Side-chain replacements in a nanobody designed against YjcQ

The target was YjcQ, a protein from Bacillota. Its site consisted of several helical stretches, one rich in lysine and arginine, and a loop mixing acidic and nonpolar residues. The binder was a 116-residue nanobody.

Target sequence: MNDNFKCIYKILRTLEKAMDCPEFDLAQIDHNTLEISKERWARYLEMMADIGYIKGIRVYEDVTGGTVVDNQGIRITLKGLEYLSENTIMQRMYKTAKGIKEITPGL

Starting nanobody: EVQLVESGGGQVETGGSLRLSCQASGSTDSINFEAWFRQRPGKEREFVATIYIKTGKTTYGSSVKGRFTISRDNAKSTVYLQMNSLKPEDTAVYYCYAADFTDDSWGQGTQVTVSS

In silico complex, binder last:
Amino acid sequence: MNDNFKCIYKILRTLEKAMDCPEFDLAQIDHNTLEISKERWARYLEMMADIGYIKGIRVYEDVTGGTVVDNQGIRITLKGLEYLSENTIMQRMYKTAKGIKEITPGL
Amino acid sequence: EVQLVESGGGQVETGGSLRLSCQASGSTDSINFEAWFRQRPGKEREFVATIYIKTGKTTYGSSVKGRFTISRDNAKSTVYLQMNSLKPEDTAVYYCYAADFTDDSWGQGTQVTVSS
């Protein structure tokens, strides 16, 4: 998995795991935590919002030309969950090939 | 991978207090947030409280807000749930939960019983 989709996967997995928790704290997946530039991070969020993987986030440039990430209650969508489901299947196939027993989700 | 071990459950009278502990071990530096959930008899598992590690921000379920407090000792990788003004409806198995970017972990659960 290349670095772009690895970051996207981390963002979506964290949001999915926090689905039962109210008021997700964006700092947990910010550019410092992910160890990427702010501009790259904002681009990932914008792309995921545009394609409908997440909602409750707005990315724009302010009057000074600075990039703003406005958190209006970021959350994962059903489309984002479908993306994770496809990647979870691939992860299970990889773990099985390495001899690691997959214990979810049917357990 | 992270392993979680709860302790501190038990029996207490209505109006009493208990403090639950959850010790994390393993890859604890990567944890994004920790939470407490509970399962009351005949009910589905429900959210109790969350602590977000980077900021210390906490959130609570409506039925426990004002009575329960979640906190974390970062040096010990231990999260606590201080439960005050306990009611019989707080009787449940309490589960500790931790998540990082890729994985999550559940504790085994600890029983809390609040007598009338």

Nothing was measured in a lab: the structures were predicted, and each effect was called from a model's assessment of the interface. Numbering runs sequentially along each chain, not by an antibody scheme. All replacements were in the nanobody, and "the parent" means the best design at the time.

1. The first mutant combined Thr50Leu in CDR2 with Phe101Tyr and Asp104Glu in CDR3. Thr50 had touched target Cys21, Phe101 had rested against target Lys10, Thr33 and Leu34, and Asp104 had formed a salt bridge with target Lys17. On evaluation, it was predicted to bind far more weakly than the parent. No reliable pose emerged. Each replacement added bulk, so crowding was plausible, but none could be singled out.

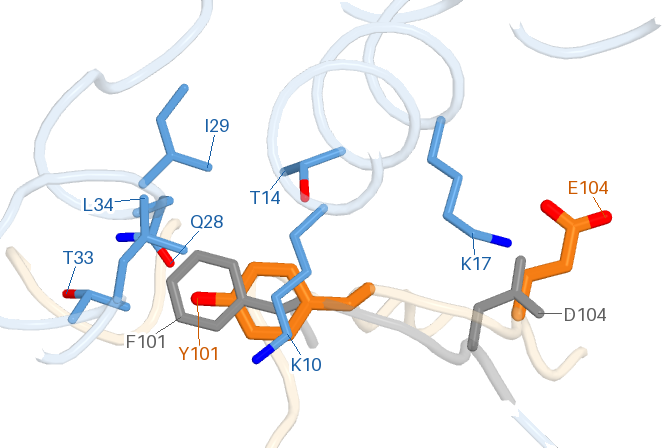
Phe101Tyr and Asp104Glu near target Lys10, Lys17 and Leu34, with old side chains gray, new ones orange and target residues blue. Each close-up shows one of several predicted models, with close polar atoms joined by dashes; some don't hold up in repeat predictions, and the text doesn't count them.

2. Thr59Met changed a CDR2 residue that lay against Pro22 in the target's loop. The model indicated severely impaired binding and could not place the nanobody with confidence. Methionine may have been too long for a spot that accommodated a short, branched side chain.

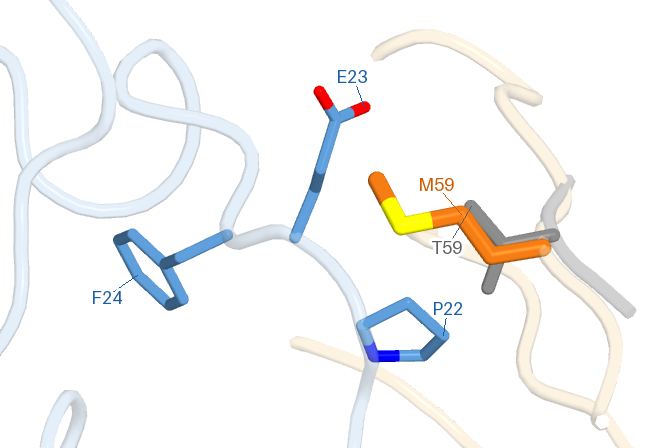
Thr59Met beside target Pro22, Glu23 and Phe24.

3. Phe33Val, Thr50Ile and Asp100Asn altered all three CDRs. Phe33 had covered target Lys17, Ala18 and Cys21, Thr50 had met the same cysteine, and Asp100 had grazed target Thr14 and Lys17. My read of the prediction was a probable large loss in affinity. There was no dependable pose to inspect. Removing the aromatic ring may have left a gap, though the other replacements could also have mattered.

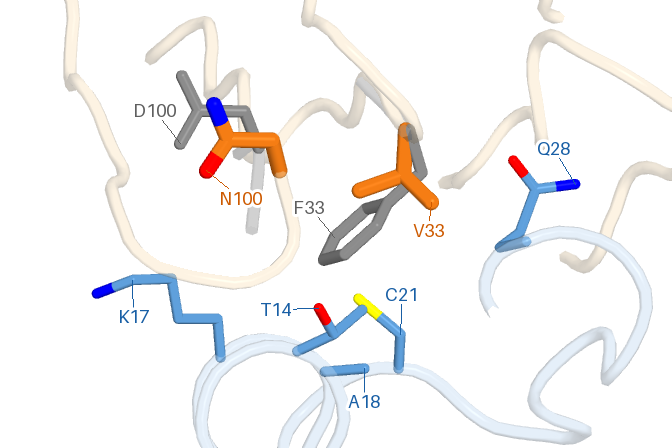
Phe33Val and Asp100Asn laid onto the parent's pose, near target Thr14, Lys17, Ala18 and Cys21.

4. Tyr97Glu put an acid at the base of CDR3, where tyrosine had only brushed target Lys17. Computationally, this mutant bound much less favorably than the parent, and its placement was uncertain. That marginal contact did not explain the loss; perhaps the ring had supported the nanobody's own loop.

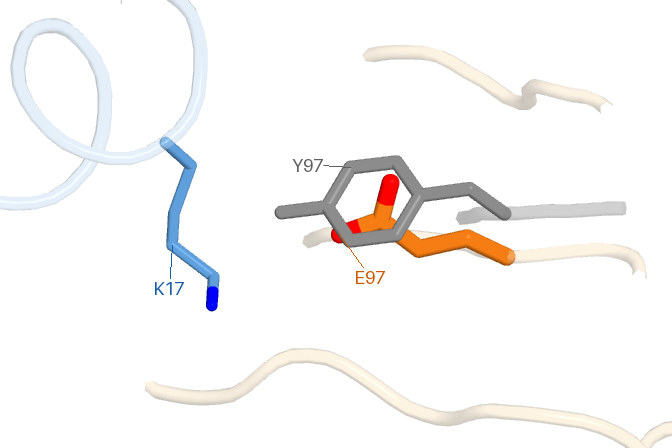
Tyr97Glu near target Lys17.

5. Ala99Val enlarged a CDR3 side chain that sat against target Lys17. This mutant was predicted to bind more strongly and became the parent. Val99 kept that contact, while binder Phe33 lost its own with the lysine. Binder Asn32 gained a hydrogen bond to the backbone of target Gln28, and binder Thr102 reached target Tyr94. Valine probably filled the space along the lysine's hydrocarbon stem better than alanine had.

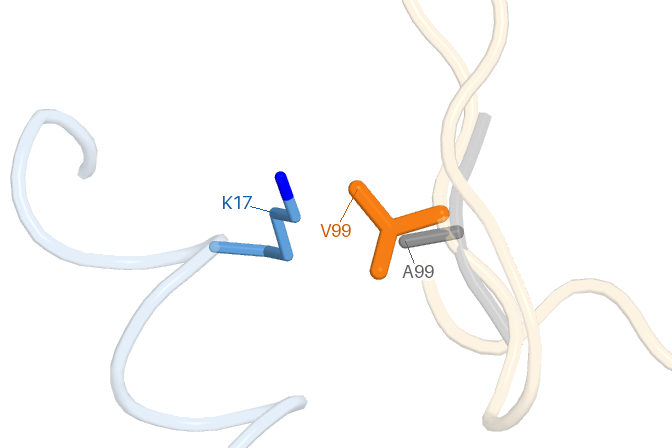
Ala99Val beside target Lys17.

6. Lys54Arg and Thr55Asn in CDR2 came with Phe101Tyr. Lys54 had touched target Ala27 and made polar links to target Gln28, Asp30 and Thr33. Thr55 had hydrogen-bonded to target Asp25, and Phe101 had lain against target Lys10, Thr33 and Leu34. The model reported greatly impaired binding, with no trustworthy pose. Phe101Tyr was shared with mutant 1, which cast suspicion on the added hydroxyl without isolating it.

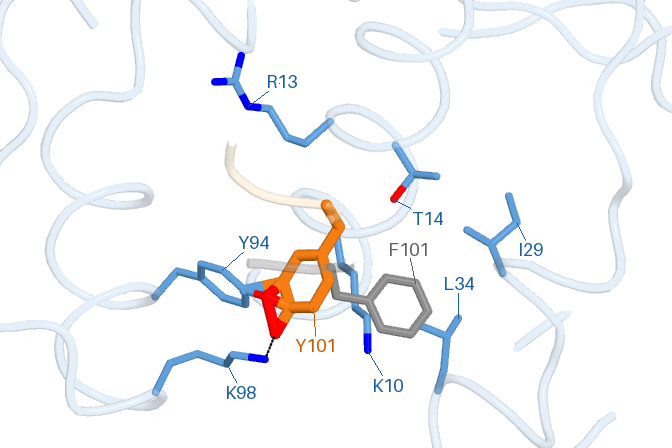
Phe101Tyr among target Lys10, Arg13, Ile29 and Leu34.

7. Tyr52Phe removed the hydroxyl from a CDR2 residue that had hydrogen-bonded to the backbone of target Pro22 and contacted target Glu23, Phe24, Asp25 and Gln28. I read the prediction as probably no real difference, and the parent stayed. Phe52 still met target Phe24, Asp25 and Gln28, suggesting that the ring mattered more than the hydrogen bond.

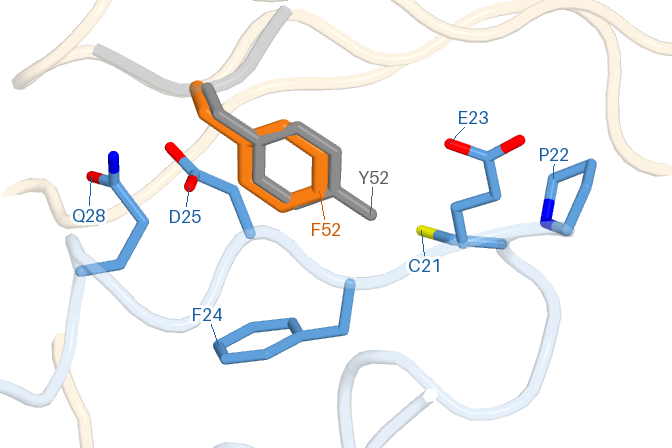
Tyr52Phe with target Pro22, Phe24, Asp25 and Gln28.

8. Asp103Asn neutralized a CDR3 residue in glancing contact with target Lys95. Computationally, it bound more favorably than the parent and was carried forward. Asn103 only skimmed target Arg13, but neighboring Thr102 regained a backbone hydrogen bond to that arginine, while the contacts gained in mutant 5 disappeared. Losing an acid near basic residues offered no obvious advantage, so a shift in the loop seemed the likelier cause.

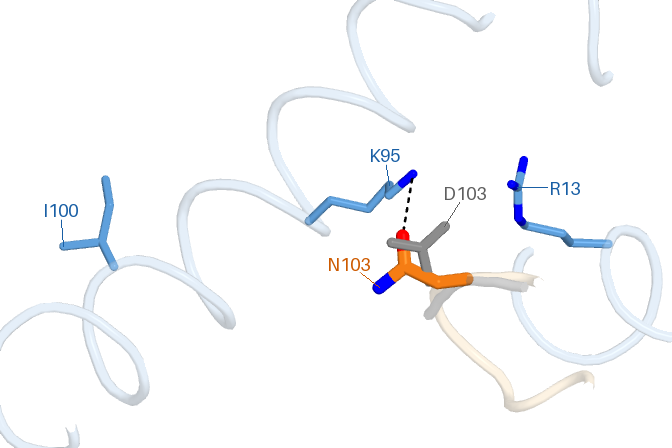
Asp103Asn near target Arg13, Lys95 and Ile100.

9. Phe33Tyr, Tyr52Phe and Phe101Pro changed three aromatic residues. Phe33 had touched target Ala18, Tyr52 had lined the target's loop, and Phe101 had nestled among target Lys10, Ile29, Thr33 and Leu34. Evaluation predicted far weaker binding and gave no convincing pose. Tyr52Phe had been tolerated alone, so I suspected the others, particularly proline, which removes an aromatic surface and restricts the backbone.

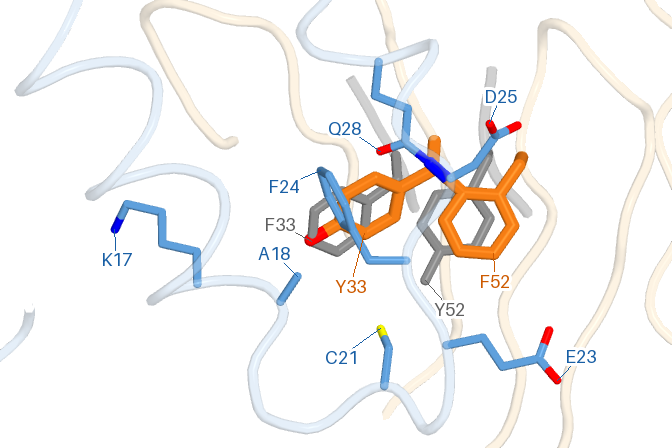
Tyr52Phe and Phe33Tyr near target Ala18, Cys21, Phe24 and Asp25.

10. Ile53Ser and Thr59Val in CDR2 accompanied Thr102Trp in CDR3. Ile53 had scarcely reached target Gln28, Thr59 had touched target Pro22 and Glu23, and Thr102 had made its backbone hydrogen bond to target Arg13. The model showed improved binding, and this became the parent. Ser53 hydrogen-bonded to target Gln28, and Val59 extended its contacts to target Cys21. Trp102 kept the backbone bond and laid its ring against target Tyr9, Lys10 and Ala97. Both the added nonpolar coverage and the new polar link could have helped, so the credit could not be divided.

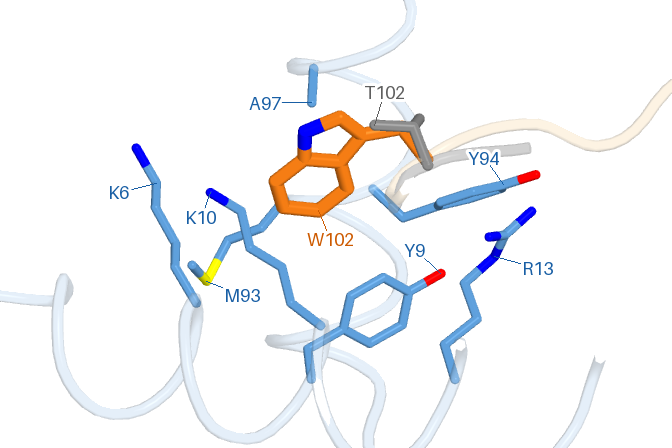
Thr102Trp with target Tyr9, Lys10, Arg13 and Ala97.

11. Val59Thr and Val99Ala restored earlier residues, alongside Trp102Phe. Val59 had spanned target Cys21 to Glu23, Val99 had touched target Lys17, and Trp102 had covered target Tyr9, Lys10 and Ala97. My read was a probable loss in predicted affinity. Thr59 retained only target Pro22, whereas Ala99 still met the lysine and Phe102 covered tryptophan's patch plus target Lys6. Binder Tyr52 also lost part of its hold on the loop. Looser packing was a possible cause, though no replacement was isolated.

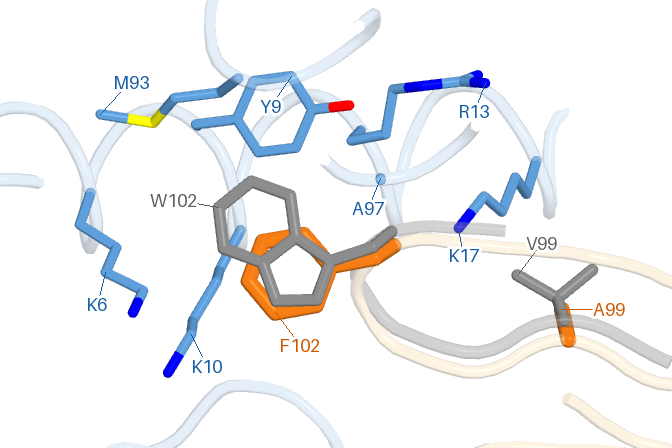
Trp102Phe and Val99Ala near target Lys6, Tyr9, Lys10 and Lys17.

12. Thr55Ile, Tyr97Phe and Phe101Leu came together. Thr55 had hydrogen-bonded to target Asp25, Tyr97 had lightly touched target Lys17, and Phe101 had sat against target Lys10, Thr33 and Leu34. Computationally, this mutant bound far less favorably than the parent, with no settled pose. Isoleucine's side chain could not hydrogen-bond to the aspartate and leucine lacked a flat ring, and either might have contributed.

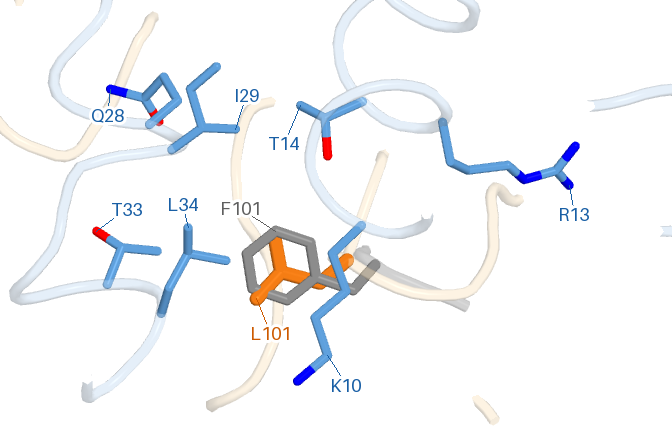
Phe101Leu near target Lys10, Arg13, Thr33 and Leu34.

13. Here Phe101Leu joined Val59Thr and Trp102Asp. Val59 had rested on the target's loop, while both aromatic residues had contacted target Lys10 and made backbone hydrogen bonds to target Arg13. The evaluated mutant was expected to bind more weakly than the parent. Leu101 kept its side-chain neighbors but lost the backbone bond, and Thr59 lost target Cys21. Asp102 formed a salt bridge with target Lys10, which apparently did not make up for the packing given away.

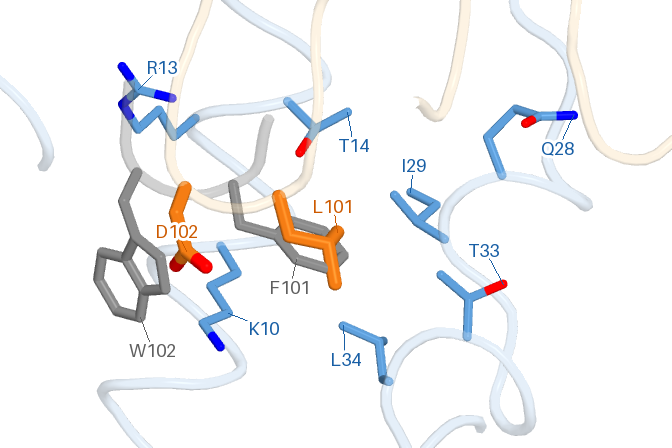
Phe101Leu and Trp102Asp with target Lys10, Arg13 and Leu34.

14. Phe101Leu alone replaced the ring that lay against target Lys10, Thr33 and Leu34. The model returned sharply impaired binding. Leu101 kept the backbone bond to target Arg13 but no longer reached target Thr33, and binder Phe33, Tyr52 and Lys57 also shed contacts. The site probably needed phenylalanine's shape as well as its hydrophobicity. The contacts did not clearly explain why the penalty was milder in mutant 13.

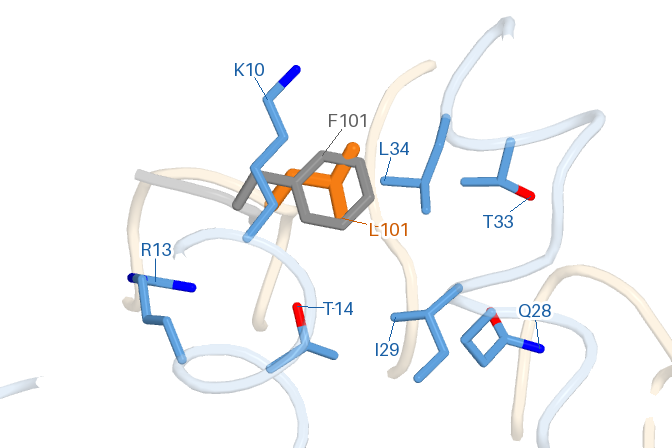
Phe101Leu among target Lys10, Ile29, Thr33 and Leu34.

15. This mutant carried Ser53Lys, Trp102Leu and Asn103Leu. Ser53 had hydrogen-bonded to target Gln28, Trp102 had covered the patch around target Tyr9, and both CDR3 residues had made backbone bonds to target Arg13. I took the prediction to mean a likely large drop in affinity. Lys53 hardly met the glutamine, and both leucines contacted target Tyr94 but lacked the backbone bonds. The new nonpolar contacts seemed a poor trade for those bonds and the ring.

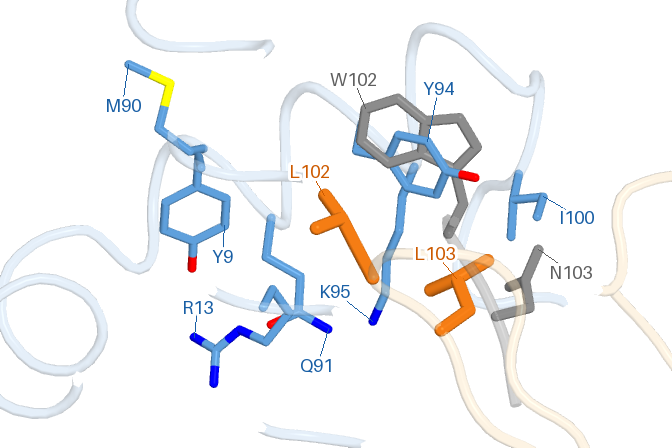
Trp102Leu and Asn103Leu near target Tyr9, Arg13 and Tyr94.

16. Asn32Tyr enlarged a CDR1 residue that had hydrogen-bonded to the backbone of target Gln28. Its computed binding compared very unfavorably with the parent's. Tyr32 leaned on target Thr14 instead, and binder Phe33, Phe47 and Thr50 lost contacts with target Lys17, Asp20 and Cys21, respectively. The bulky ring may have pushed the surrounding interface out of register.

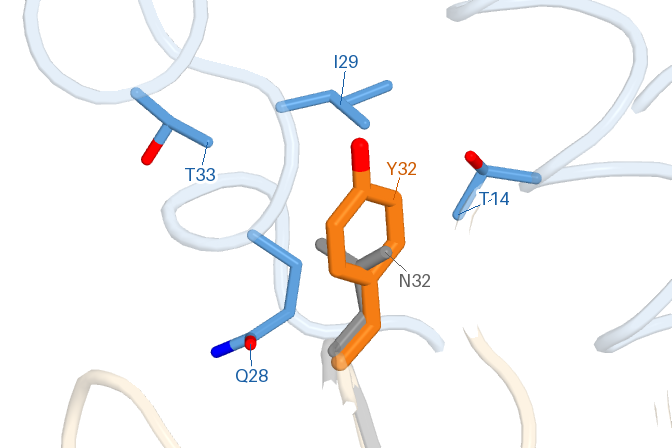
Asn32Tyr with target Thr14, Gln28, Ile29 and Thr33.

17. Tyr52Phe recurred in a parent whose tyrosine lined the target's loop and now hydrogen-bonded to the backbone of target Glu23. It was predicted to bind about as strongly as the parent and was not kept. Phe52 lost the glutamate but held target Cys21, Phe24, Asp25 and Gln28, again suggesting a dispensable hydroxyl.

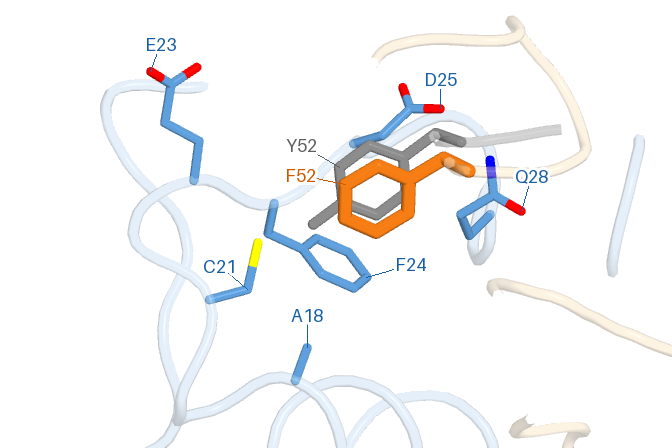
Tyr52Phe beside target Cys21, Glu23, Phe24 and Asp25.

18. Phe33Trp expanded the CDR1 ring that rested on target Lys17 and Ala18. Modelled binding was heavily impaired. Trp33 kept both contacts and added target Cys21, but binder Tyr52 and Val59 lost that cysteine, and binder Lys57 no longer lay against target Glu23. The larger ring probably gained its contact by displacing its neighbors.

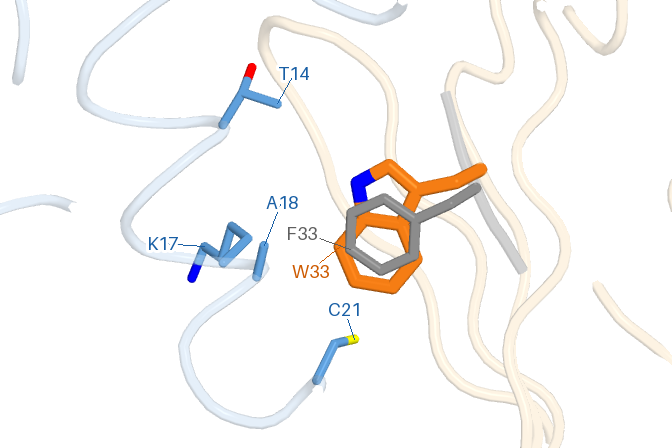
Phe33Trp near target Thr14, Lys17, Ala18 and Cys21.

19. Lys54Arg changed the CDR2 residue lying along target Ala27, Gln28 and Thr33. My read was probably no real change in predicted affinity, and the parent stayed. Arg54 kept those contacts and added a hydrogen bond to the threonine. Either long, positively charged side chain appeared to fit.

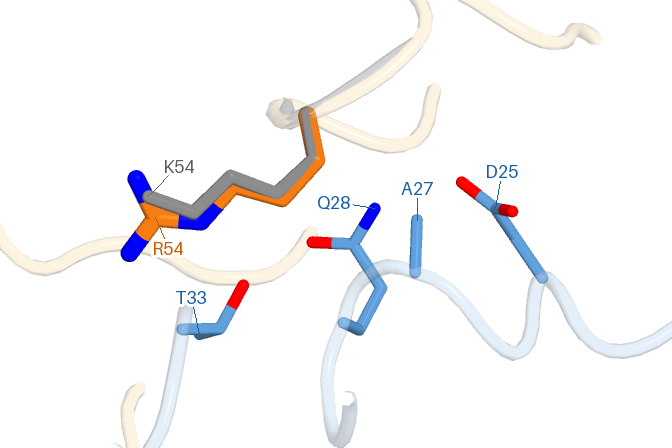
Lys54Arg with target Asp25, Ala27, Gln28 and Thr33.

The best design overall was mutant 10, carrying Ile53Ser, Thr59Val, Ala99Val, Thr102Trp and Asp103Asn. Its interface was modelled with confidence, and it was predicted to bind far better than the starting nanobody.

Final sequence: EVQLVESGGGQVETGGSLRLSCQASGSTDSINFEAWFRQRPGKEREFVATIYSKTGKTVYGSSVKGRFTISRDNAKSTVYLQMNSLKPEDTAVYYCYAVDFWNDSWGQGTQVTVSS

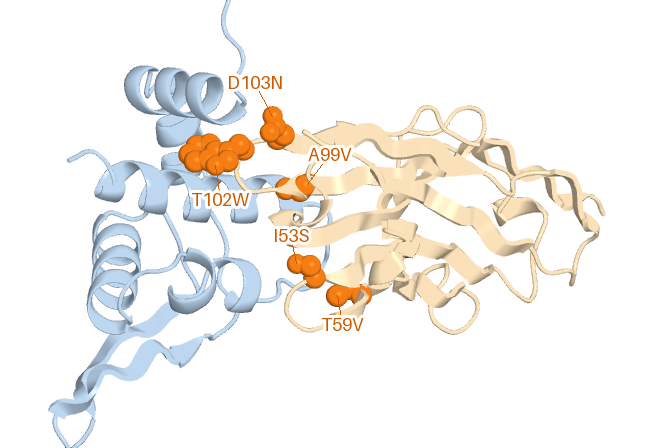
The final complex, with the target pale blue, the binder pale orange and side chains that differ from the start as orange spheres.

Along the target's basic helix, the predictions favored a CDR3 with valine at 99, phenylalanine at 101 and asparagine at 103, each supported by a single replacement. The best design also had backbone hydrogen bonds to target Arg13 and a salt bridge from binder Asp104 to target Lys17. A broad tryptophan at 102, a small polar serine at 53 and a compact valine at 59 were favored as a group.

Around the target's loop and its flanks, the predictions favored binder Asn32 and Phe33, and accepted tyrosine or phenylalanine at 52 and lysine or arginine at 54. Binder Phe37, Phe47 and Lys57 also contacted the loop but were never varied. The clearest things to avoid in the binder were bulkier rings at 32 or 33, methionine at 59, glutamate at 97 and leucine at 101, each of which alone brought a large predicted loss.